Side-chain recognition between a minibinder and nuclear transport factor 2

The target is nuclear transport factor 2 from the nematode group Spirurina.

Target sequence: MSKLAVEDETACTAAKKFTDLFYDAVDRKRNKMNFLYTDGAMLVWNGNALRGVEIIAKFYDSLPNSTHTLESLDCQYIDSSDQARPLVVLAVGKVVLGQMTHAFTQTLVLTLEDEKYKILSDRFRFVD

The starting binder is a helical protein of 65 residues: SDIERFWEIYNRFKSGQGDRSAETLRRDIAAARDILRRVPADSPLVSMIRSNIAKMEEALAEVEQ

Folding the sequences together gives this model.
Amino acid sequence: MSKLAVEDETACTAAKKFTDLFYDAVDRKRNKMNFLYTDGAMLVWNGNALRGVEIIAKFYDSLPNSTHTLESLDCQYIDSSDQARPLVVLAVGKVVLGQMTHAFTQTLVLTLEDEKYKILSDRFRFVD
Amino acid sequence: SDIERFWEIYNRFKSGQGDRSAETLRRDIAAARDILRRVPADSPLVSMIRSNIAKMEEALAEVEQ
């Protein structure tokens, strides 16, 4: 297996593990959302910017009950010659939010903090 | 609650099959404005409610031209 193929497989394994944890938390463990974001993280939710983990946590507390179903996942390490390599994740799926179903895309930029991935940047949008 | 009511308004407007008649838009804009007046100033929803109102007003203008 080529070095590029091994690196891609490693990235996708990490991305799948994180997104399973993430969507389980947003759907069933909303009080754990703050642990998934860096302190200064940015969430843009349907074009609405929310800066900092405290504000993001309050936003999730306000959000209707949700059920996310992940339909596809792409991921890639971002190369940097002298810096940590962020992991970029693109998730596509469906969310039942309250009583309404929406198709969605979500782009996560993950950074490794104390050997755990945390979200640095999060962009979520309905696509319908 | 106001928060639950806001999310109902939000979802109705964002739905691809939601009712976007002038009557519904006027009602939802008025309700969202009432909610905005009552939410705490430091709520994470303030900017979202304002943005939603602005977009609903744009949609209303298009329906009524």
């Amino acid at each position: 297996m080529s070095k590029l193929a091994v690196e891609d497989e490693t990235a996708c394994t990490a991305a799948k593990k994180f997104t399973d944890l993430f969507y389980d938390a947003v759907d069933r463990k909303r009080n754990k959302m703050n642990f998934l974001y860096t302190d200064g993280a940015m969430l843009v939710w349907n074009g609405n910017a929310l800066r900092g983990v405290e504000i993001i946590a309050k936003f999730y507390d306000s959000l209707p009950n949700s059920t996310h179903t992940l339909e596809s996942l792409d991921c890639q390490y971002i190369d940097s010659s002298d810096q940590a390599r962020p992991l970029v994740v693109l998730a596509v799926g469906k969310v039942v939010l309250g009583q309404m179903t929406h198709a969605f895309t979500q782009t996560l930029v993950l950074t490794l903090e104390d050997e755990k991935y945390k979200i640095l940047s999060d962009r979520f949008r309905f696509v319908d | 609650s106001d928060i639950e009511r806001f999310w109902e308004i939000y979802n109705r407007f964002k739905s691809g099959q939601g009712d976007r008649s002038a009557e519904t838009l006027r009602r939802d804009i008025a309700a969202a404005r009432d909610i905005l007046r009552r939410v705490p100033a430091d709520s994470p929803l303030v900017s979202m409610i304002r943005s939603n109102i602005a977009k609903m007003e744009e949609a209303l203008a298009e329906v009524e031209q």

The site combines a helical patch of the target (I55, K58, F59, S62) with strand residues (W45, N48, L50, M100, H102, F126) and loop residues (N46, L63, P64). The binder meets it with I3, W7, Y10 and N11 from helix 1, P44 from a loop, and L45 and M48 from helix 3. All structures and effects on binding described here are computed, not measured. Each variant is made from, and compared with, the best design so far, called the template.

1. K14S+L45S+M48T places small hydroxyl-bearing side chains on two helices. In the template, K14 grazes target H102, L45 rests on target S62, and M48 lies against target W45, N48 and F59. The variant is predicted to bind far less tightly, and the starting design remains the template. No reliable pose emerges. Loss of the nonpolar leucine surface is a plausible cause, although the three effects cannot be separated.

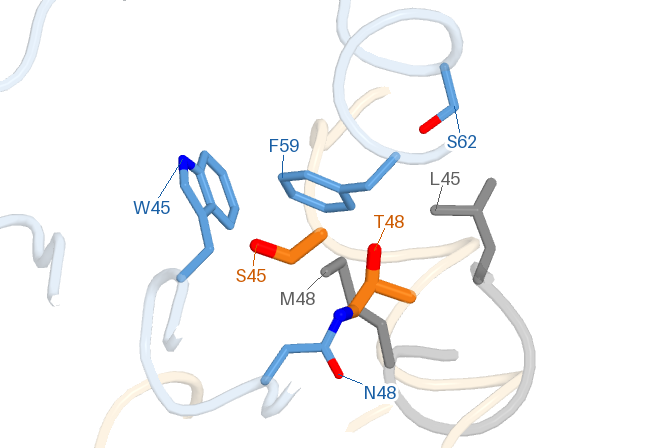
Binder M48T and L45S near target W45, N48, F59 and S62, with old side chains gray, new ones orange and target residues blue. Throughout, dashed lines are the polar contacts of just the one model drawn; some don't hold up in repeat predictions, and the text doesn't count them.

2. The binder is changed by N11D+Q17R+M48I. N11 touches target M100, loop residue Q17 has no lasting contact, and M48 covers target W45, N48 and F59. What follows is a predicted enhancement of binding, and this variant becomes the template. D11 and I48 keep the same partners and R17 stays free, while binder W7 loses its packing against target F59 and S62. A compact, branched residue may suit position 48 better than flexible methionine, but the contacts do not explain the gain.

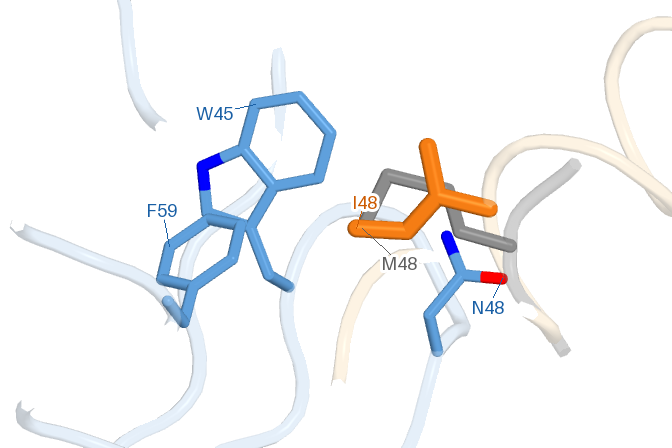
Binder M48I beside target W45, N48 and F59.

3. I3V+S47G+A54E alters I3, which leans on target S62, and two residues of helix 3: S47, which skims target N48, and A54, which has no steady partner. Compared with the template, the variant shows a gain in predicted affinity and is carried forward. V3 still meets S62, G47 still skims N48, and E54 remains uninvolved. With the contacts essentially unchanged, the source of the improvement is unclear.

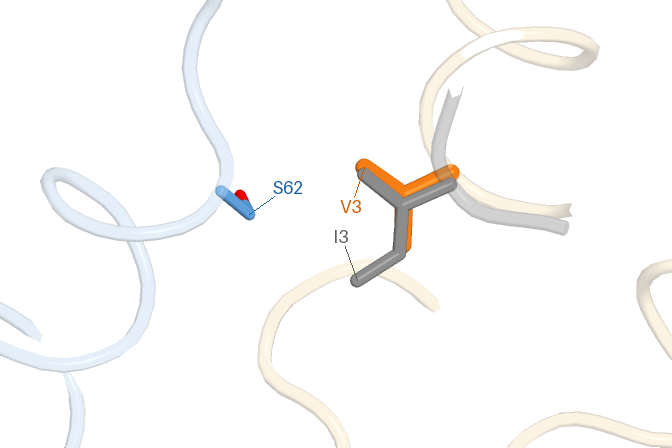
Binder I3V next to target S62.

4. E4Q+E58A+E62R replaces one glutamate in helix 1 and two in helix 3, none in steady contact with the target. Calculations indicate that the set is about neutral toward complex formation, so the template is retained. The new residues also stay clear of the interface. The binder's net charge shifts considerably, which suggests that charge at these outlying positions matters little.

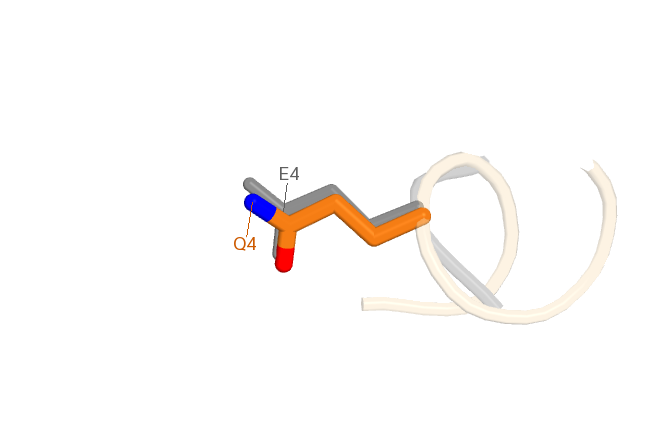
Binder E4Q, with no target residue near enough to be drawn.

5. Y10L+D11W+D42N changes Y10, which sits against target W45, D11, which meets target M100, and loop residue D42, which brushes target I55 and K58. Predicted affinity turns out much lower, and the variant is set aside. It has no dependable pose. Leucine removes an aromatic partner for the target's tryptophan, while the large new ring at position 11 may crowd M100; either could account for the loss.

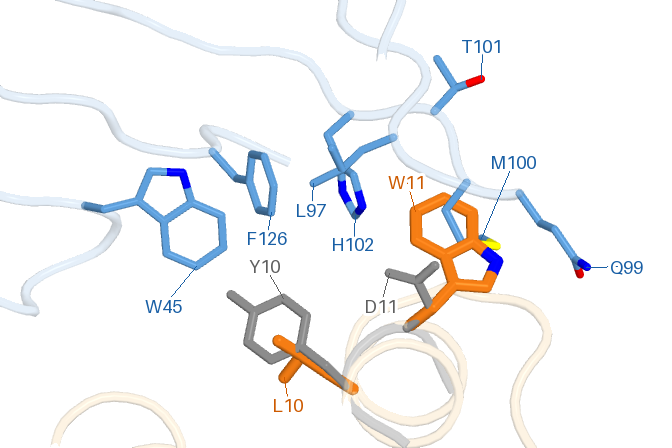
Binder D11W and Y10L laid onto the template's pose, among target residues including W45, M100, H102 and F126.

6. D11S+P44H+I48F involves three contact points: D11 on target M100, P44 on target K58 and F59, and I48 on target W45, N48 and F59. The combination is predicted to weaken binding greatly and is not kept. All three positions retain their partners. Hydrogen bonds form from H44 to the backbone of target K58 and from binder Y10 to target N46, while binder V3 leaves target S62. The larger rings may seat the binder less well, in a way that added hydrogen bonds do not repay.

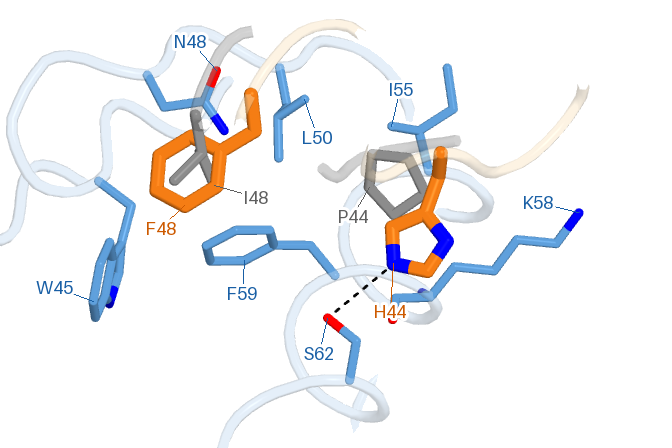
Binder P44H and I48F with target W45, N48, L50, I55, K58, F59 and S62.

7. D11A+K14E+I48T removes a charge beside target M100, reverses one that grazes target H102, and adds a hydroxyl where I48 presses on target W45, N48 and F59. The variant is predicted to bind more tightly and becomes the template. A11 keeps the M100 contact, E14 brushes M100 and H102, and T48 touches its partners only lightly. Binder P44 now also reaches target I55, and binder L45 reaches target F59. Alanine plausibly suits a methionine neighbor better than aspartate does, and the smaller threonine may let helix 3 settle, but neither effect is isolated.

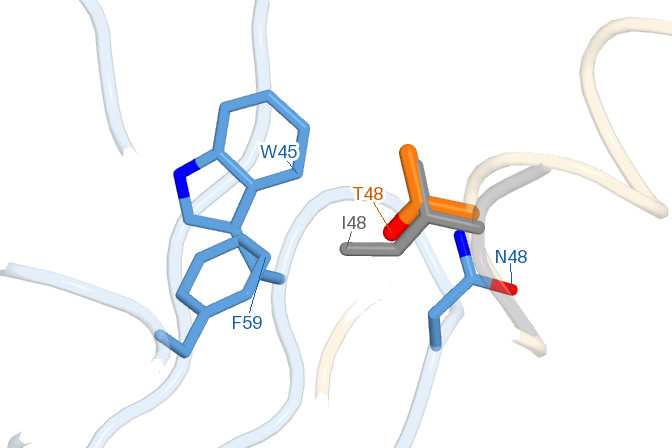
Binder I48T facing target W45, N48 and F59.

8. The binder is changed by S15P+P44L+L45I. S15 in helix 1 skims target M100 and H102, P44 fits against target I55, K58 and F59, and L45 meets target F59 and S62. The computed result is a severe impairment of binding, leaving the template in place. No pose can be assigned with confidence. Proline may distort the end of helix 1, while the other substitutions, though nonpolar, reshape the surface offered to the target helix.

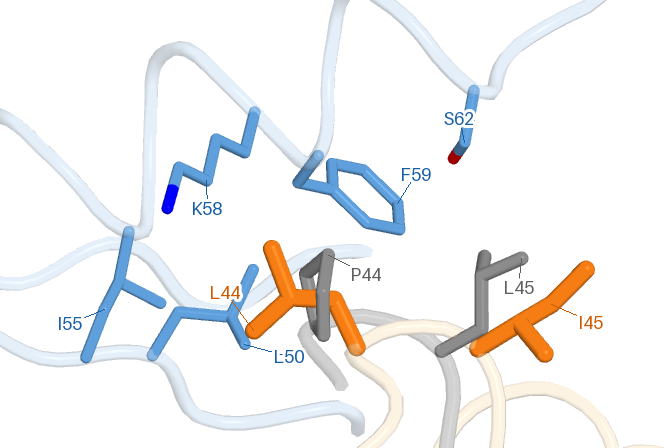
Binder P44L and L45I alongside target L50, I55, K58, F59 and S62.

9. W7F+E14D+P44L replaces W7, which lies against target W45, L63 and P64 and hydrogen-bonds to the backbone of target S62. It also alters E14, at the fringe of target M100 and H102, and P44, on target I55, K58 and F59. Relative to the template, the variant shows a large loss of predicted affinity and is dropped. Its placement is uncertain. Phenylalanine lacks both the breadth of the indole ring and its NH donor, a likely cost, although P44L also appears in variant 8 and may contribute.

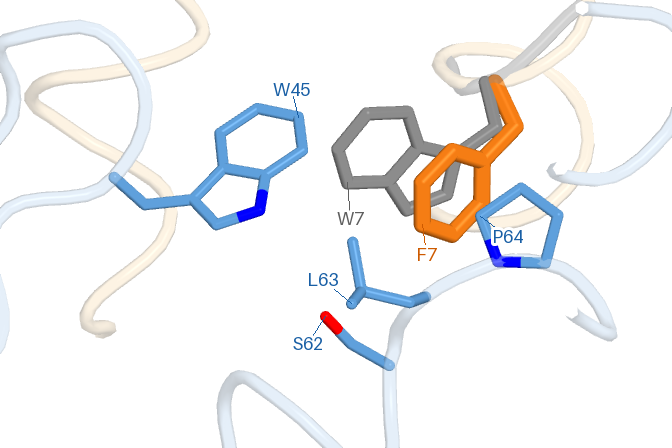
Binder W7F laid onto the template's pose, with target W45, S62, L63 and P64.

10. Y10A+P44A+G47N trims Y10, which contacts target W45 and M100, replaces P44 on target I55, K58 and F59, and enlarges G47 near target N48. Calculations indicate that this strongly disfavors complex formation, and the template stands. The binder shifts: A10 only grazes W45, A44 keeps just I55, and N47 has no steady partner. Binder W7 moves onto target N48, L50 and F59, giving up L63, P64 and the S62 hydrogen bond. The replaced residues therefore seem, as a group, to hold the tryptophan in register.

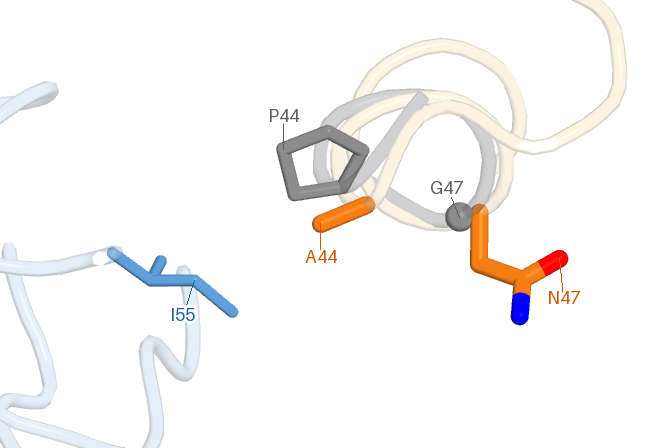
Binder P44A and G47N with target I55, the template laid onto the new pose.

11. V3A+Y10K+E14D shortens V3, on target S62, and E14, at the edge of target M100 and H102, and puts lysine where Y10 meets target W45 and M100. Computed affinity turns out far lower, so the substitutions are discarded. No well-defined complex is obtained. Although lysine can interact favorably with an aromatic face, it probably cannot replace the flat packing surface of tyrosine here. The two shortened side chains may add to the loss.

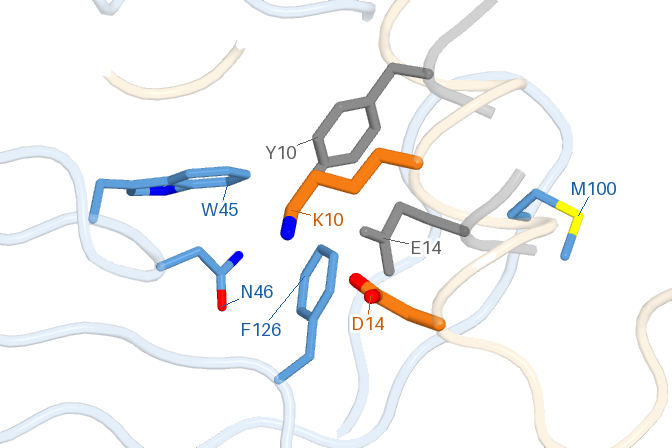
Binder Y10K and E14D near target W45, N46, M100 and F126.

12. W7Y+Y10F+S51D exchanges both aromatic contacts of helix 1: W7, against target W45, L63, P64 and the S62 backbone, and Y10, against target W45 and M100. S51 in helix 3 lightly touches target N48. The set is predicted to weaken binding sharply and is not adopted. Without a trustworthy pose, the reasons are tentative. Tyrosine places its donor differently from tryptophan, phenylalanine lacks a hydroxyl, and aspartate brings a charge to the rim. Keeping both positions aromatic is not enough in this combination.

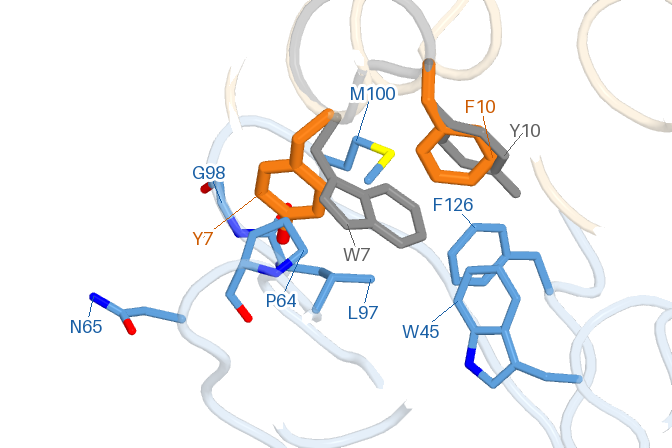
Binder W7Y and Y10F laid onto the template's pose, with target residues including W45, P64, M100 and F126.

13. Y10E+A11L+D42K alters Y10, on target W45 and M100, A11, also on M100, and D42, which brushes target I55. The variant is expected to bind much less tightly than the template, which is retained. It yields no convincing pose. A carboxylate would be costly to bury against tryptophan and methionine, and leucine may be too large for position 11, as suspected for tryptophan in variant 5.

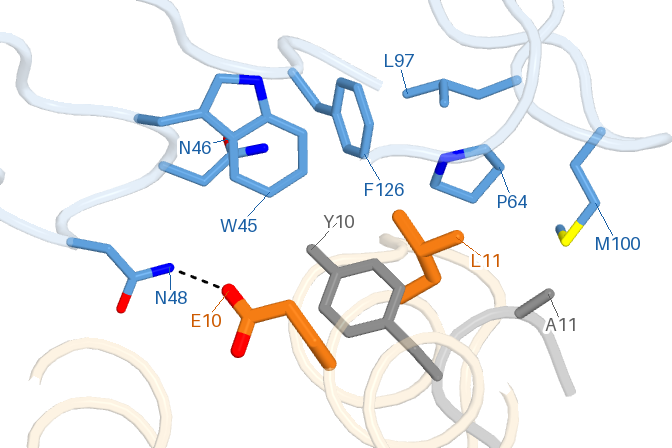
Binder Y10E and A11L among target W45, N46, N48, P64, L97, M100 and F126.

14. The binder is changed by A11L+L45E+G47V. A11 abuts target M100, L45 covers target F59 and S62, and G47 just reaches target N48. A major impairment of binding is predicted, and the template is unchanged. The new contacts cannot be reliably modelled. Glutamate is probably a poor neighbor for the F59 ring, and added bulk at positions 11 and 47 may keep the helices from approaching closely.

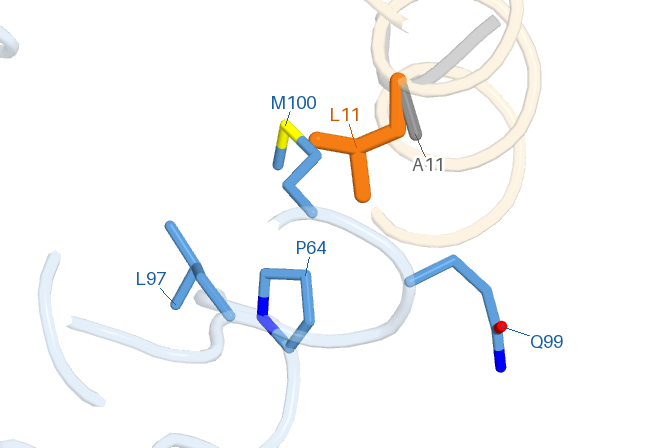
Binder A11L laid onto the template's pose, beside target P64, L97, Q99 and M100.

15. W7F+A32L+N52L alters W7, with its packing on target W45, L63 and P64 and its bond to the S62 backbone. A32 in helix 2 and N52 in helix 3 have no steady target contact. Against the template, the variant shows a steep loss of predicted affinity and is rejected. No clear pose is found. As the only interface substitution, W7F is the likeliest cause, in agreement with variant 9, though the leucines could disturb the binder's own fold.

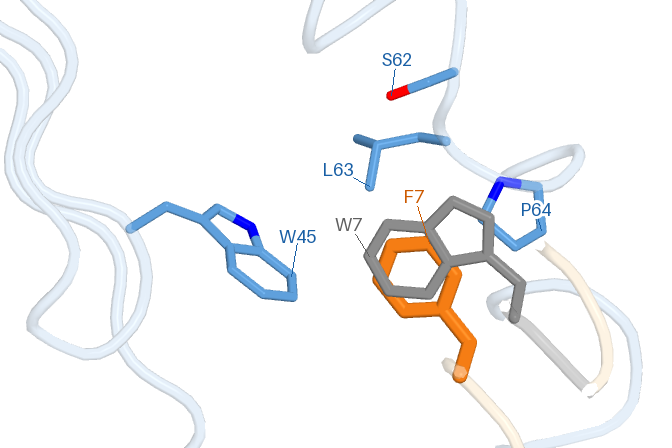
Binder W7F beside target W45, S62, L63 and P64.

16. W7Y+S15V+T48L replaces the same tryptophan and two residues with glancing contacts, S15 near target M100 and H102, and T48 near target W45, N48 and F59. Calculations indicate that complex formation is strongly disfavored, and the template is kept. The binding geometry is unresolved. Tyrosine may again fail to reproduce the indole's fit, while leucine restores bulk at position 48 that could undo the packing gained in variant 7.

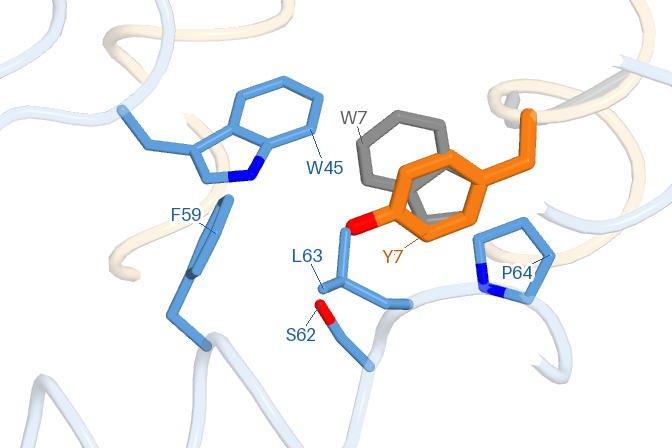
Binder W7Y laid onto the template's pose, with target W45, F59, S62, L63 and P64.

The best design overall is variant 7: SDVERFWEIYARFESGRGDRSAETLRRDIAAARDILRRVPADSPLVGTIRSNIEKMEEALAEVEQ

It accumulates the substitutions of variants 2, 3 and 7, differing from the start by I3V+N11A+K14E+Q17R+S47G+M48T+A54E. Its predicted binding is far better than that of the starting design, and its interface is modelled with confidence.

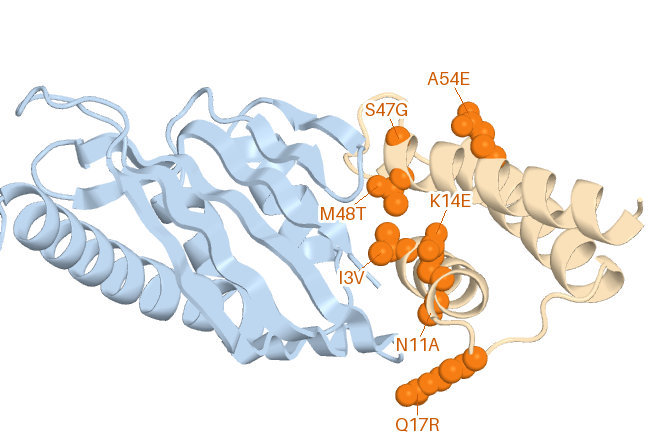
The final complex, with the target pale blue, the binder pale orange and side chains that differ from the start as orange spheres.

For this target, the predictions favor a binder with two largely nonpolar patches. On helix 1, tryptophan at position 7 lies against target W45, L63 and P64 and donates a hydrogen bond to the S62 backbone. Tyrosine at 10 spans target W45 and M100, while compact residues, valine at 3 and alanine at 11, meet target S62 and M100 respectively. In the second patch, proline at 44 and leucine at 45 together cover target I55, K58, F59 and S62, with small neighbors, glycine at 47 and threonine at 48.

The predictions disfavor variants that replace binder W7, Y10, P44 or L45, even with similar residues, and those that put charge at 10 or 45 or add bulk at 11, 47 or 48. Charge at positions 4, 58 and 62 appears to matter little. Because every variant combines substitutions, these preferences are inferred from recurring patterns, and the share of any single residue remains uncertain.